The target is a SUEL-type lectin domain-containing protein from Poeciliinae.

Target sequence: SSPTIRSVVACEESMAGLVCAENEPITVISATYGRSDQTTCSNGIPDDQTKNTDCAMKTNLVVQRIRRCEGQFLCPVFVSSSVFGDPCVGTYKYLEVKYICECE

Starting nanobody, numbered sequentially along the chain: QVQLQESGGGLVQAGGSLRLSCAASGRISDDDAMGWFRQAPGKEREFVTAIFSSGIVFNYADSVKGRFTISRDNAKNTAYLQMNSLKPEDTAVYYCAGLNFSLDSRRNAVDYWGQGTQVTVSS

Predicted structure:
């Protein structure tokens, strides 16, 4: 059967931790940085910072920054516009990474 | 060379709580993380959680989110795992680990392992 796709979501200024088993290295499938809905990472955040849902950094740049995790089984990624660039100043952003854990 | 000593394991009824401690016998650098893995009988060892010296949590395994909380006391070189709402599925040997998240992909993330402490959750 196909390996299970895993997902991690981390809010601005927090840590995204990718986790696989010790013998199943990480392979990144996709990653997005920005905001595509109003409810993710919205607790305690003013409405004017969550209303822009057309906010995305270019996908290839985000994935490029995450691909350093490939080959490891544990990988921290700090979520910040200083890491990924800022596609929409004033919007509270988040990172979503989809990945698999798979032996060769 | 750092040695890690776990304590706080034991037998507990389902729904109960335990607090594990992991004391490091030597200096751990500011760049290191401390964490917990567990291994149930007949299963591969799995990551549970880890915490950086800054106090930032790396992650929690999905199976323990909302029930387990990691913390650390840097003055004592000790990490703690508060385990609440325990289930029979949490039965395992729990290992403390010293972690290094180097960017060098050729390195193992775990620098140090403890000897483990048994946690048994009865139904």
């Amino acid at each position: 059967s196909s390996p299970t796709i895993r997902s991690v979501v981390a809010c601005e200024e927090s840590m995204a931790g990718l986790v696989c088993a010790e013998n199943e290295p990480i392979t990144v499938i996709s990653a997005t940085y920005g905001r595509s809905d109003q409810t993710t990472c919205s607790n305690g955040i003013p409405d004017d910072q969550t209303k822009n849902t057309d906010c995305a950094m270019k996908t290839n740049l985000v994935v490029q920054r995450i691909r350093r995790c490939e080959g490891q089984f544990l990988c921290p990624v700090f979520v910040s516009s200083s890491v990924f660039g800022d596609p929409c100043v004033g919007t509270y952003k988040y990172l979503e990474v989809k990945y698999i854990c798979e032996c060769e | 060379q750092v040695q890690l000593q776990e304590s706080g394991g034991g037998l507990v009824q389902a729904g109960g709580s335990l607090r594990l401690s992991c004391a490091a016998s030597g200096r751990i650098s500011d760049d290191d993380a401390m964490g917990w893995f567990r291994q149930a009988p007949g299963k591969e060892r799995e990551f549970v959680t880890a915490i950086f010296s800054s106090g930032i949590v790396f992650n929690y395994a999905d199976s323990v989110k909302g029930r387990f909380t990691i913390s650390r006391d840097n003055a004592k070189n000790t990490a703690y795992l508060q385990m609440n709402s325990l289930k029979p599925e949490d039965t395992a040997v729990y290992y403390c680990a010293g972690l290094n998240f180097s960017l060098d992909s050729r390195r193992n993330a775990v620098d140090y392992w403890g000897q483990g402490t048994q946690v048994t959750v009865s139904s």

All structures and binding effects here are computed predictions, and experiments might show something different.

Trial 1 makes I28T in the binder's CDR1 and L103D in CDR3. Ile28 has no steady target contact, and Leu103 only grazes target Gln72. The result is a predicted gain, and this variant becomes the reference, the best design so far and the basis for further mutations. Neither new residue holds a contact, but binder Asp104 now forms a salt bridge with target Arg68, and binder Arg107 hydrogen-bonds to the target backbone at Gly71 and Phe73. The framework loses some contacts, along with a like-charge pairing. The benefit may come indirectly, from CDR3 settling differently.

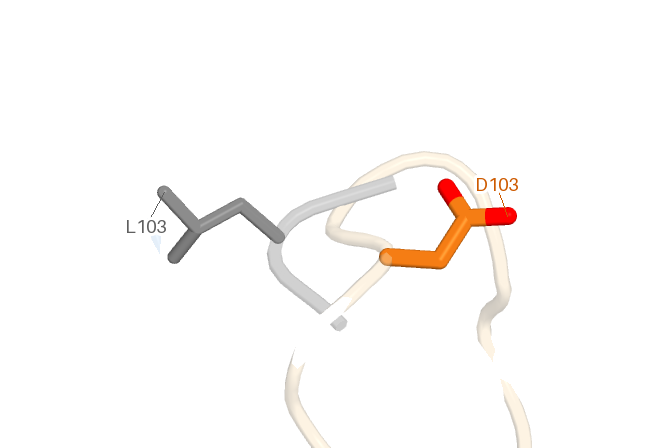
L103D, with the old binder laid onto the new pose; old side chains are gray, new ones orange and target residues blue, though none is near enough to draw here. The close-ups each come from a single predicted structure, whose polar contacts are dashed; the description keeps to bonds found in a majority of the models.

Trial 2 combines D104R, R106K and A109P in CDR3. Binder Asp104 pairs with target Arg68 and makes a backbone hydrogen bond to target Gln72, which Arg106 brushes; Ala109 has no steady partner. The mutations are predicted to stabilize the complex and join the reference. Arg104 gives up the salt bridge but keeps the backbone bond, Pro109 rests against target Leu74, and binder Arg107 reaches target Pro25. Proline may stiffen the loop while adding nonpolar contact, though its share is not isolated.

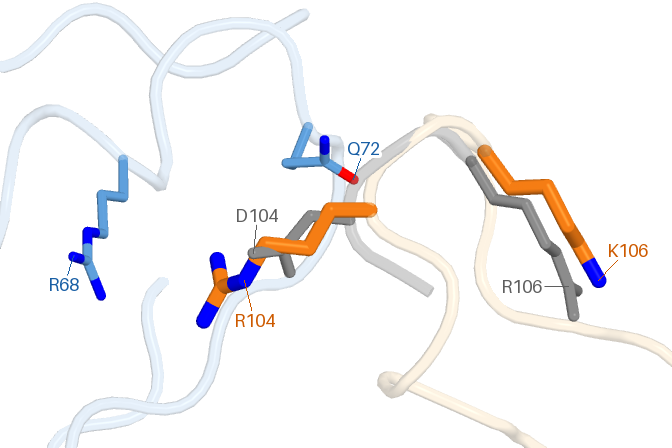
D104R and R106K beside target Arg68 and Gln72.

Trial 3 tests F101V and R104N in CDR3. Phe101 lies against target Leu74 and Pro76, while Arg104 bonds through its backbone to target Gln72. A large predicted loss follows, so the reference stands. Val101 retains only Pro76, Asn104 loses the hydrogen bond, and CDR2 loses contact with target Val19. Valine is probably too small to replace the ring, although either mutation could contribute.

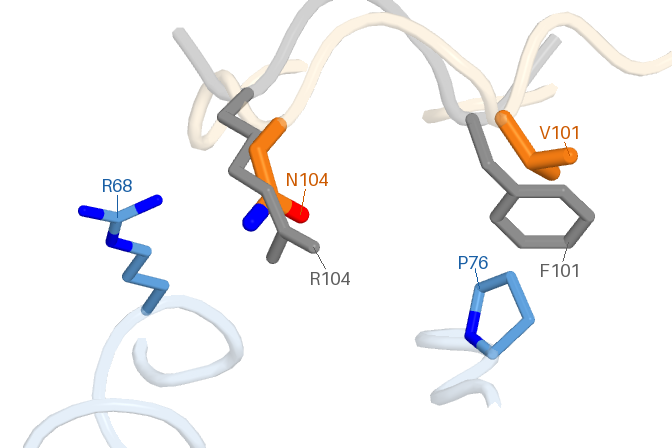
R104N and F101V with target Arg68 and Pro76, the old binder laid onto the new pose.

Trial 4 makes N59H in CDR2, with R107L and P109V. Asn59 hydrogen-bonds to the backbone of target Gly17 and touches target Val19, and Pro109 meets target Leu74. Arg107 contacts target Pro25 and Phe73, bonds to the target backbone, and forms a salt bridge with target Glu104. This set is predicted to destabilize the complex and is dropped. His59 keeps only Val19, and Leu107 touches only target Gly71. Val109 spreads across target Gln72 to Leu74, which apparently cannot repay the lost polar bonds.

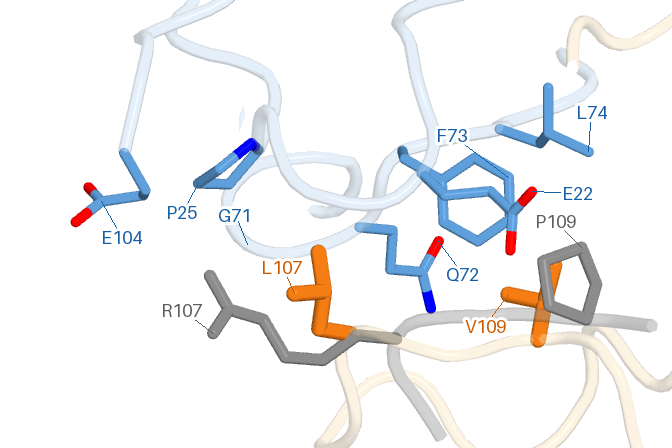
R107L and P109V near target Pro25, Gly71, Phe73, Leu74 and Glu104.

Trial 5 pairs K106I with R107H. Lys106 skims target Gln72, whereas Arg107 engages target Pro25, Gly71, Phe73 and Glu104. The outcome is a predicted loss. Ile106 has no steady contact, and His107 merely brushes Gln72. Histidine, shorter than arginine and mostly neutral, probably cannot sustain the same network.

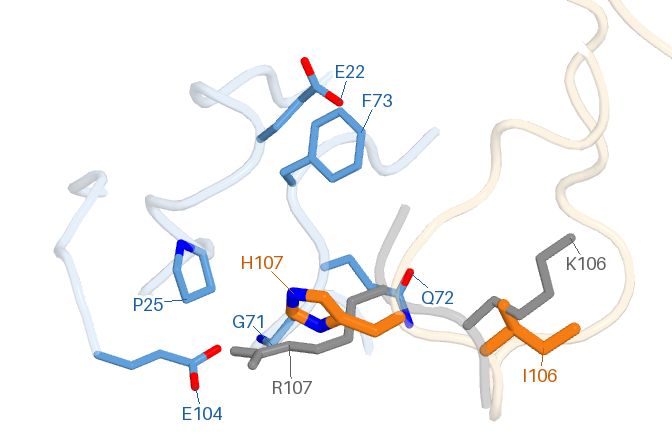
R107H and K106I near target Pro25, Gly71, Gln72, Phe73 and Glu104.

Trial 6 changes three phenylalanines: F52W and F58L in CDR2, and F101V. Phe52 touches target Met15 and Pro76; Phe58 spans target Gly17, Val19, Leu74, Cys75 and Pro76; Phe101 shares Leu74 and Pro76. The predicted loss is large. The variant cannot be placed reliably on the target, so its contacts are unknown. The rings plausibly fit this nonpolar patch as a group.

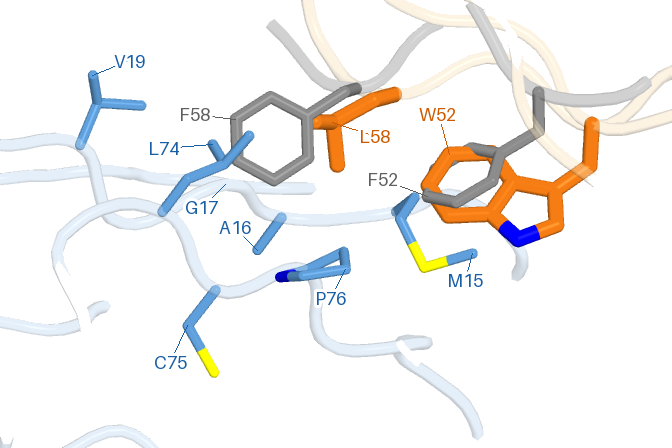
F58L and F52W with target Met15, Gly17, Val19, Leu74 and Pro76.

Trial 7 introduces F101L, R107V and N108W in CDR3. Phe101 covers target Leu74 and Pro76, Arg107 holds its polar network, and Asn108 leans on target Phe73. Together they are predicted to destabilize the complex greatly. No trustworthy binding arrangement emerges. Losing both the ring and the arginine may be responsible, and a bulky tryptophan could add crowding.

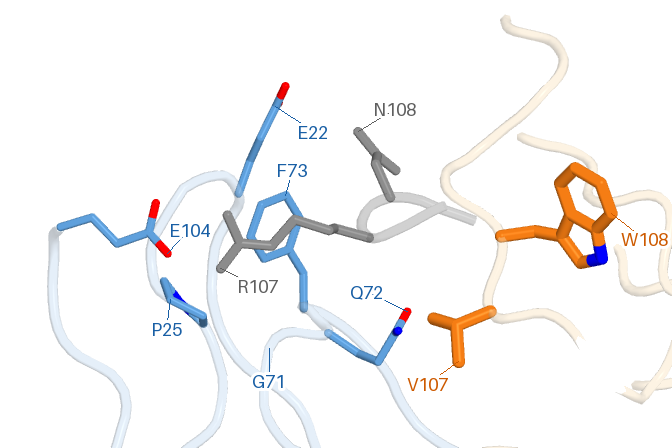
R107V and N108W laid onto the earlier design's pose, near target Pro25, Gly71, Phe73 and Glu104.

Trial 8 couples I56F in CDR2 with F101L. Ile56 sits against target Met15, and Phe101 against target Leu74 and Pro76. This brings a large predicted loss. Phe56 finds no steady contact, and binder Arg107 leaves target Pro25. Leu101 still reaches the same partners, but may cover them less fully than a flat ring does.

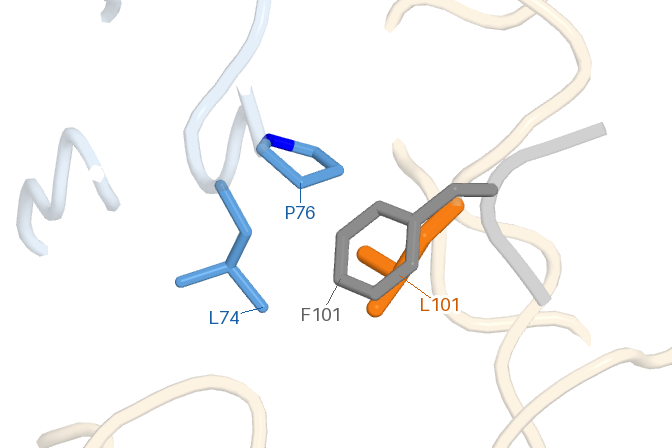
F101L beside target Leu74 and Pro76.

Trial 9 makes F58G and, in CDR3, L99F. Phe58 stretches across the patch around target Val19 and Pro76, while Leu99 just reaches target Leu74. The pair is predicted to be strongly destabilizing, and the binder's placement becomes uncertain. Glycine likely leaves a hollow that a new ring at position 99 cannot fill.

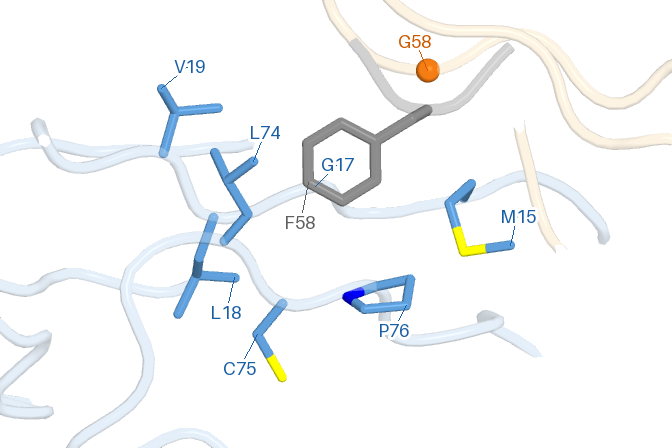
F58G laid onto the earlier design's pose, with target Gly17, Val19, Leu74, Cys75 and Pro76.

Trial 10 tests F58I, R104P and N108S. Phe58 covers the nonpolar patch, Arg104 bonds to target Gln72, and Asn108 touches target Phe73. The variant shows a predicted loss. Pro104 and Ser108 preserve their positions' contacts, but Ile58 reaches only target Pro76, and binder Arg107 loses its bond to target Gly71 and its packing against Phe73. Reduced coverage at position 58 and a shifted CDR3 are both plausible causes.

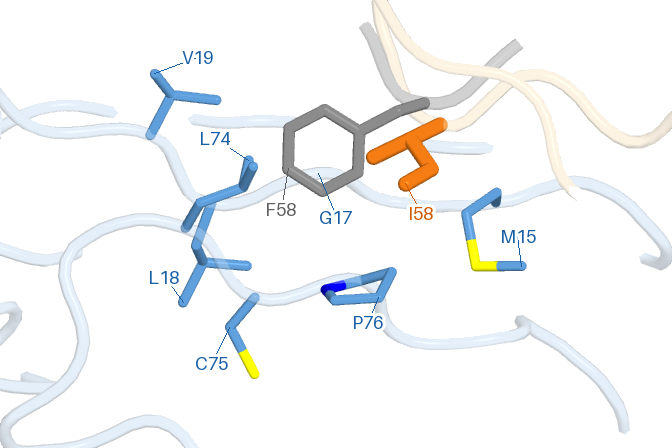
F58I with target Gly17, Val19, Leu74, Cys75 and Pro76.

Trial 11 makes D31E in CDR1 and V57L in CDR2. Asp31 has no steady target contact, and Val57 lightly touches target Met15. There is a predicted gain, and both mutations enter the reference. Glu31 likewise has no partner and Leu57 still only grazes Met15, so the contacts do not explain the result.

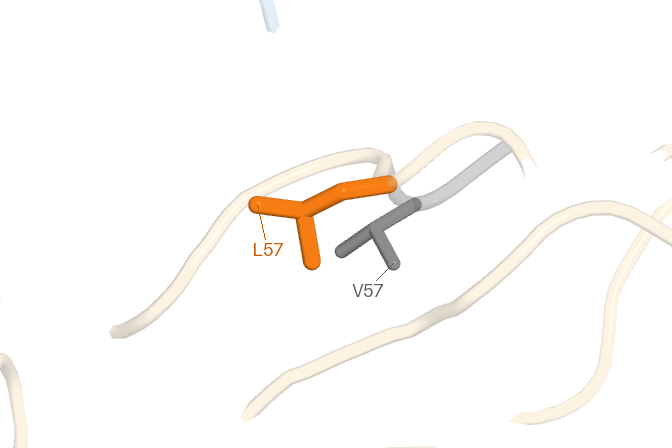
V57L, with no target residue near enough to draw.

Trial 12 combines I56L and L57S. Ile56 rests on target Met15, which Leu57 brushes. A predicted loss leaves the reference unchanged. Leu56 shifts to target Phe78, while Ser57 stays marginal. Binder Arg45 gains a salt bridge with target Glu22, but binder Arg107 loses its backbone bond to target Phe73. Isoleucine's shape may suit Met15 better, though the serine could also matter.

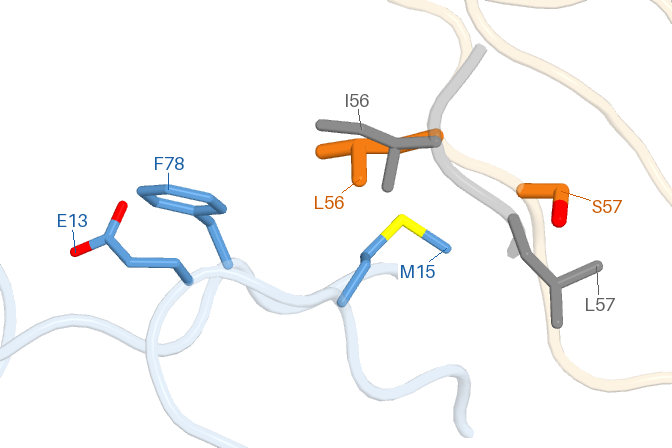
I56L and L57S near target Glu13, Met15 and Phe78.

Trial 13 makes D32S in CDR1 with the reversions L57V and K106R. Asp32 has no steady partner; Leu57 and Lys106 skim target Met15 and Gln72, respectively. The combination is predicted to destabilize the complex. Contacts remain essentially the same and offer no explanation.

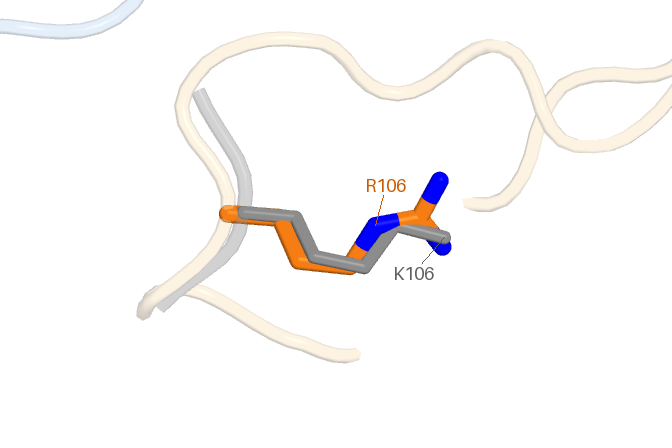
K106R, with no target residue close enough to show.

Trial 14 pairs F58L with P109M. Phe58 spans the nonpolar patch, including target Leu74, which Pro109 also touches. The result is a large predicted loss. Leu58 gains a backbone hydrogen bond with target Gly17 but loses target Val19 and Cys75. Met109 moves to target Gln72, and binder Asn108 leaves target Phe73. Thinner packing and a looser loop probably outweigh the new bond.

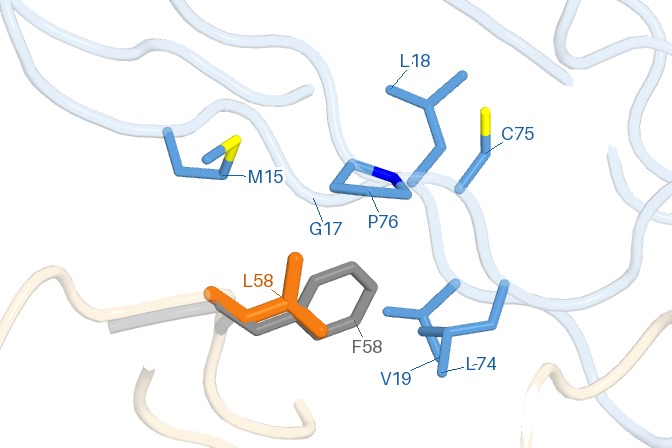
F58L with target Gly17, Val19, Leu74, Cys75 and Pro76.

Trial 15 introduces I56E and F101V, where Ile56 contacts target Met15 and Phe101 contacts target Leu74 and Pro76. These are predicted to destabilize the complex substantially. Glu56 hydrogen-bonds to the Met15 backbone and Val101 keeps the ring's partners, but binder Arg107 loses its backbone bond to target Phe73. Both mutations likely reduce buried nonpolar surface, and glutamate is costly to pull from water.

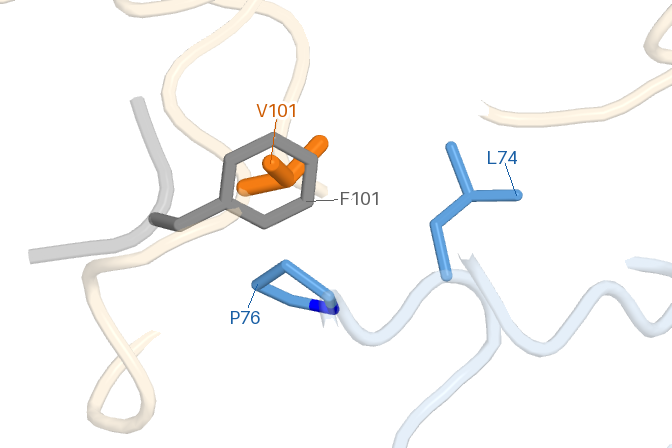
F101V beside target Leu74 and Pro76.

Trial 16 makes F101Q, R104P and R107K. Phe101 covers target Leu74 and Pro76, Arg104 bonds to target Gln72, and Arg107 links the target backbone with target Glu104. The predicted loss is large. Pro104 keeps its backbone bond, but Gln101 and Lys107 make only glancing contacts. Polar glutamine seems ill suited to the patch, and positive charge alone may not replace arginine's branched hydrogen-bonding group.

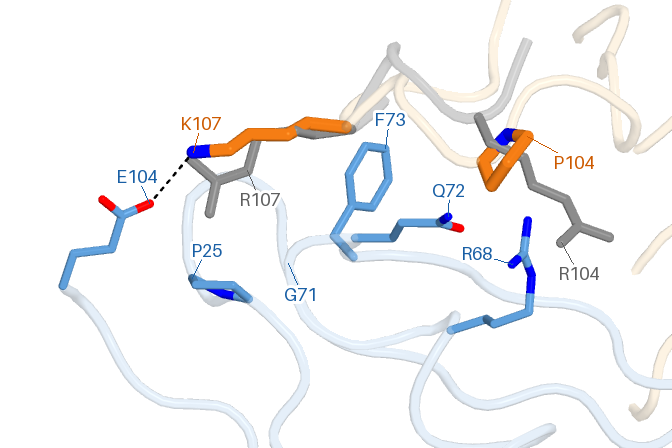
R107K and R104P near target Arg68, Gly71, Gln72, Phe73 and Glu104.

The best design overall comes from trial 11. It carries I28T, D31E, V57L, L103D, D104R, R106K and A109P, for a large predicted gain over the start.

Final sequence: QVQLQESGGGLVQAGGSLRLSCAASGRTSDEDAMGWFRQAPGKEREFVTAIFSSGILFNYADSVKGRFTISRDNAKNTAYLQMNSLKPEDTAVYYCAGLNFSDRSKRNPVDYWGQGTQVTVSS

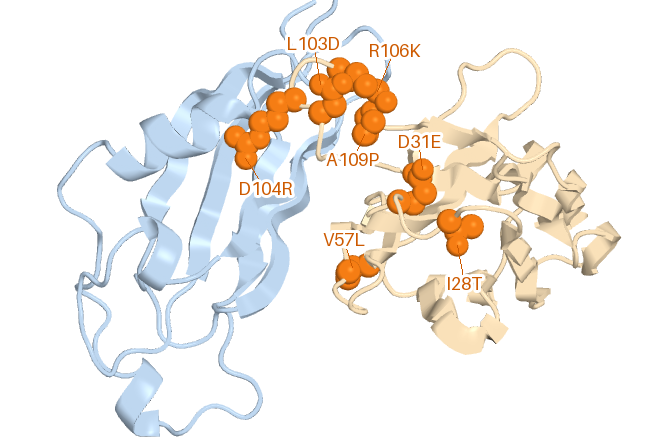
The whole final complex, with the target pale blue, the binder pale orange and side chains that differ from the start as orange spheres.

The predictions favor a binder that covers the target patch formed by Met15, Gly17, Val19 and Leu74 to Pro76 with aromatic rings. Binder Phe58 and Phe101 appear central, supported by Phe47, Phe52, nonpolar Ile56 and Pro109, and a hydrogen bond from Asn59. Beside that patch, they favor arginine at binder position 107, bonding to target Gly71, Phe73 and Glu104, with binder Asn108 against Phe73. Binder position 104 bonds through its backbone, which several side chains allow.

The changes to avoid are smaller or polar side chains at binder positions 58 and 101, and replacements of Arg107, Ile56 or Pro109. Every variant with such a change shows a predicted loss, though always alongside other mutations. The predicted gains come from keeping the aromatic core and Arg107 while varying the loop residues around them.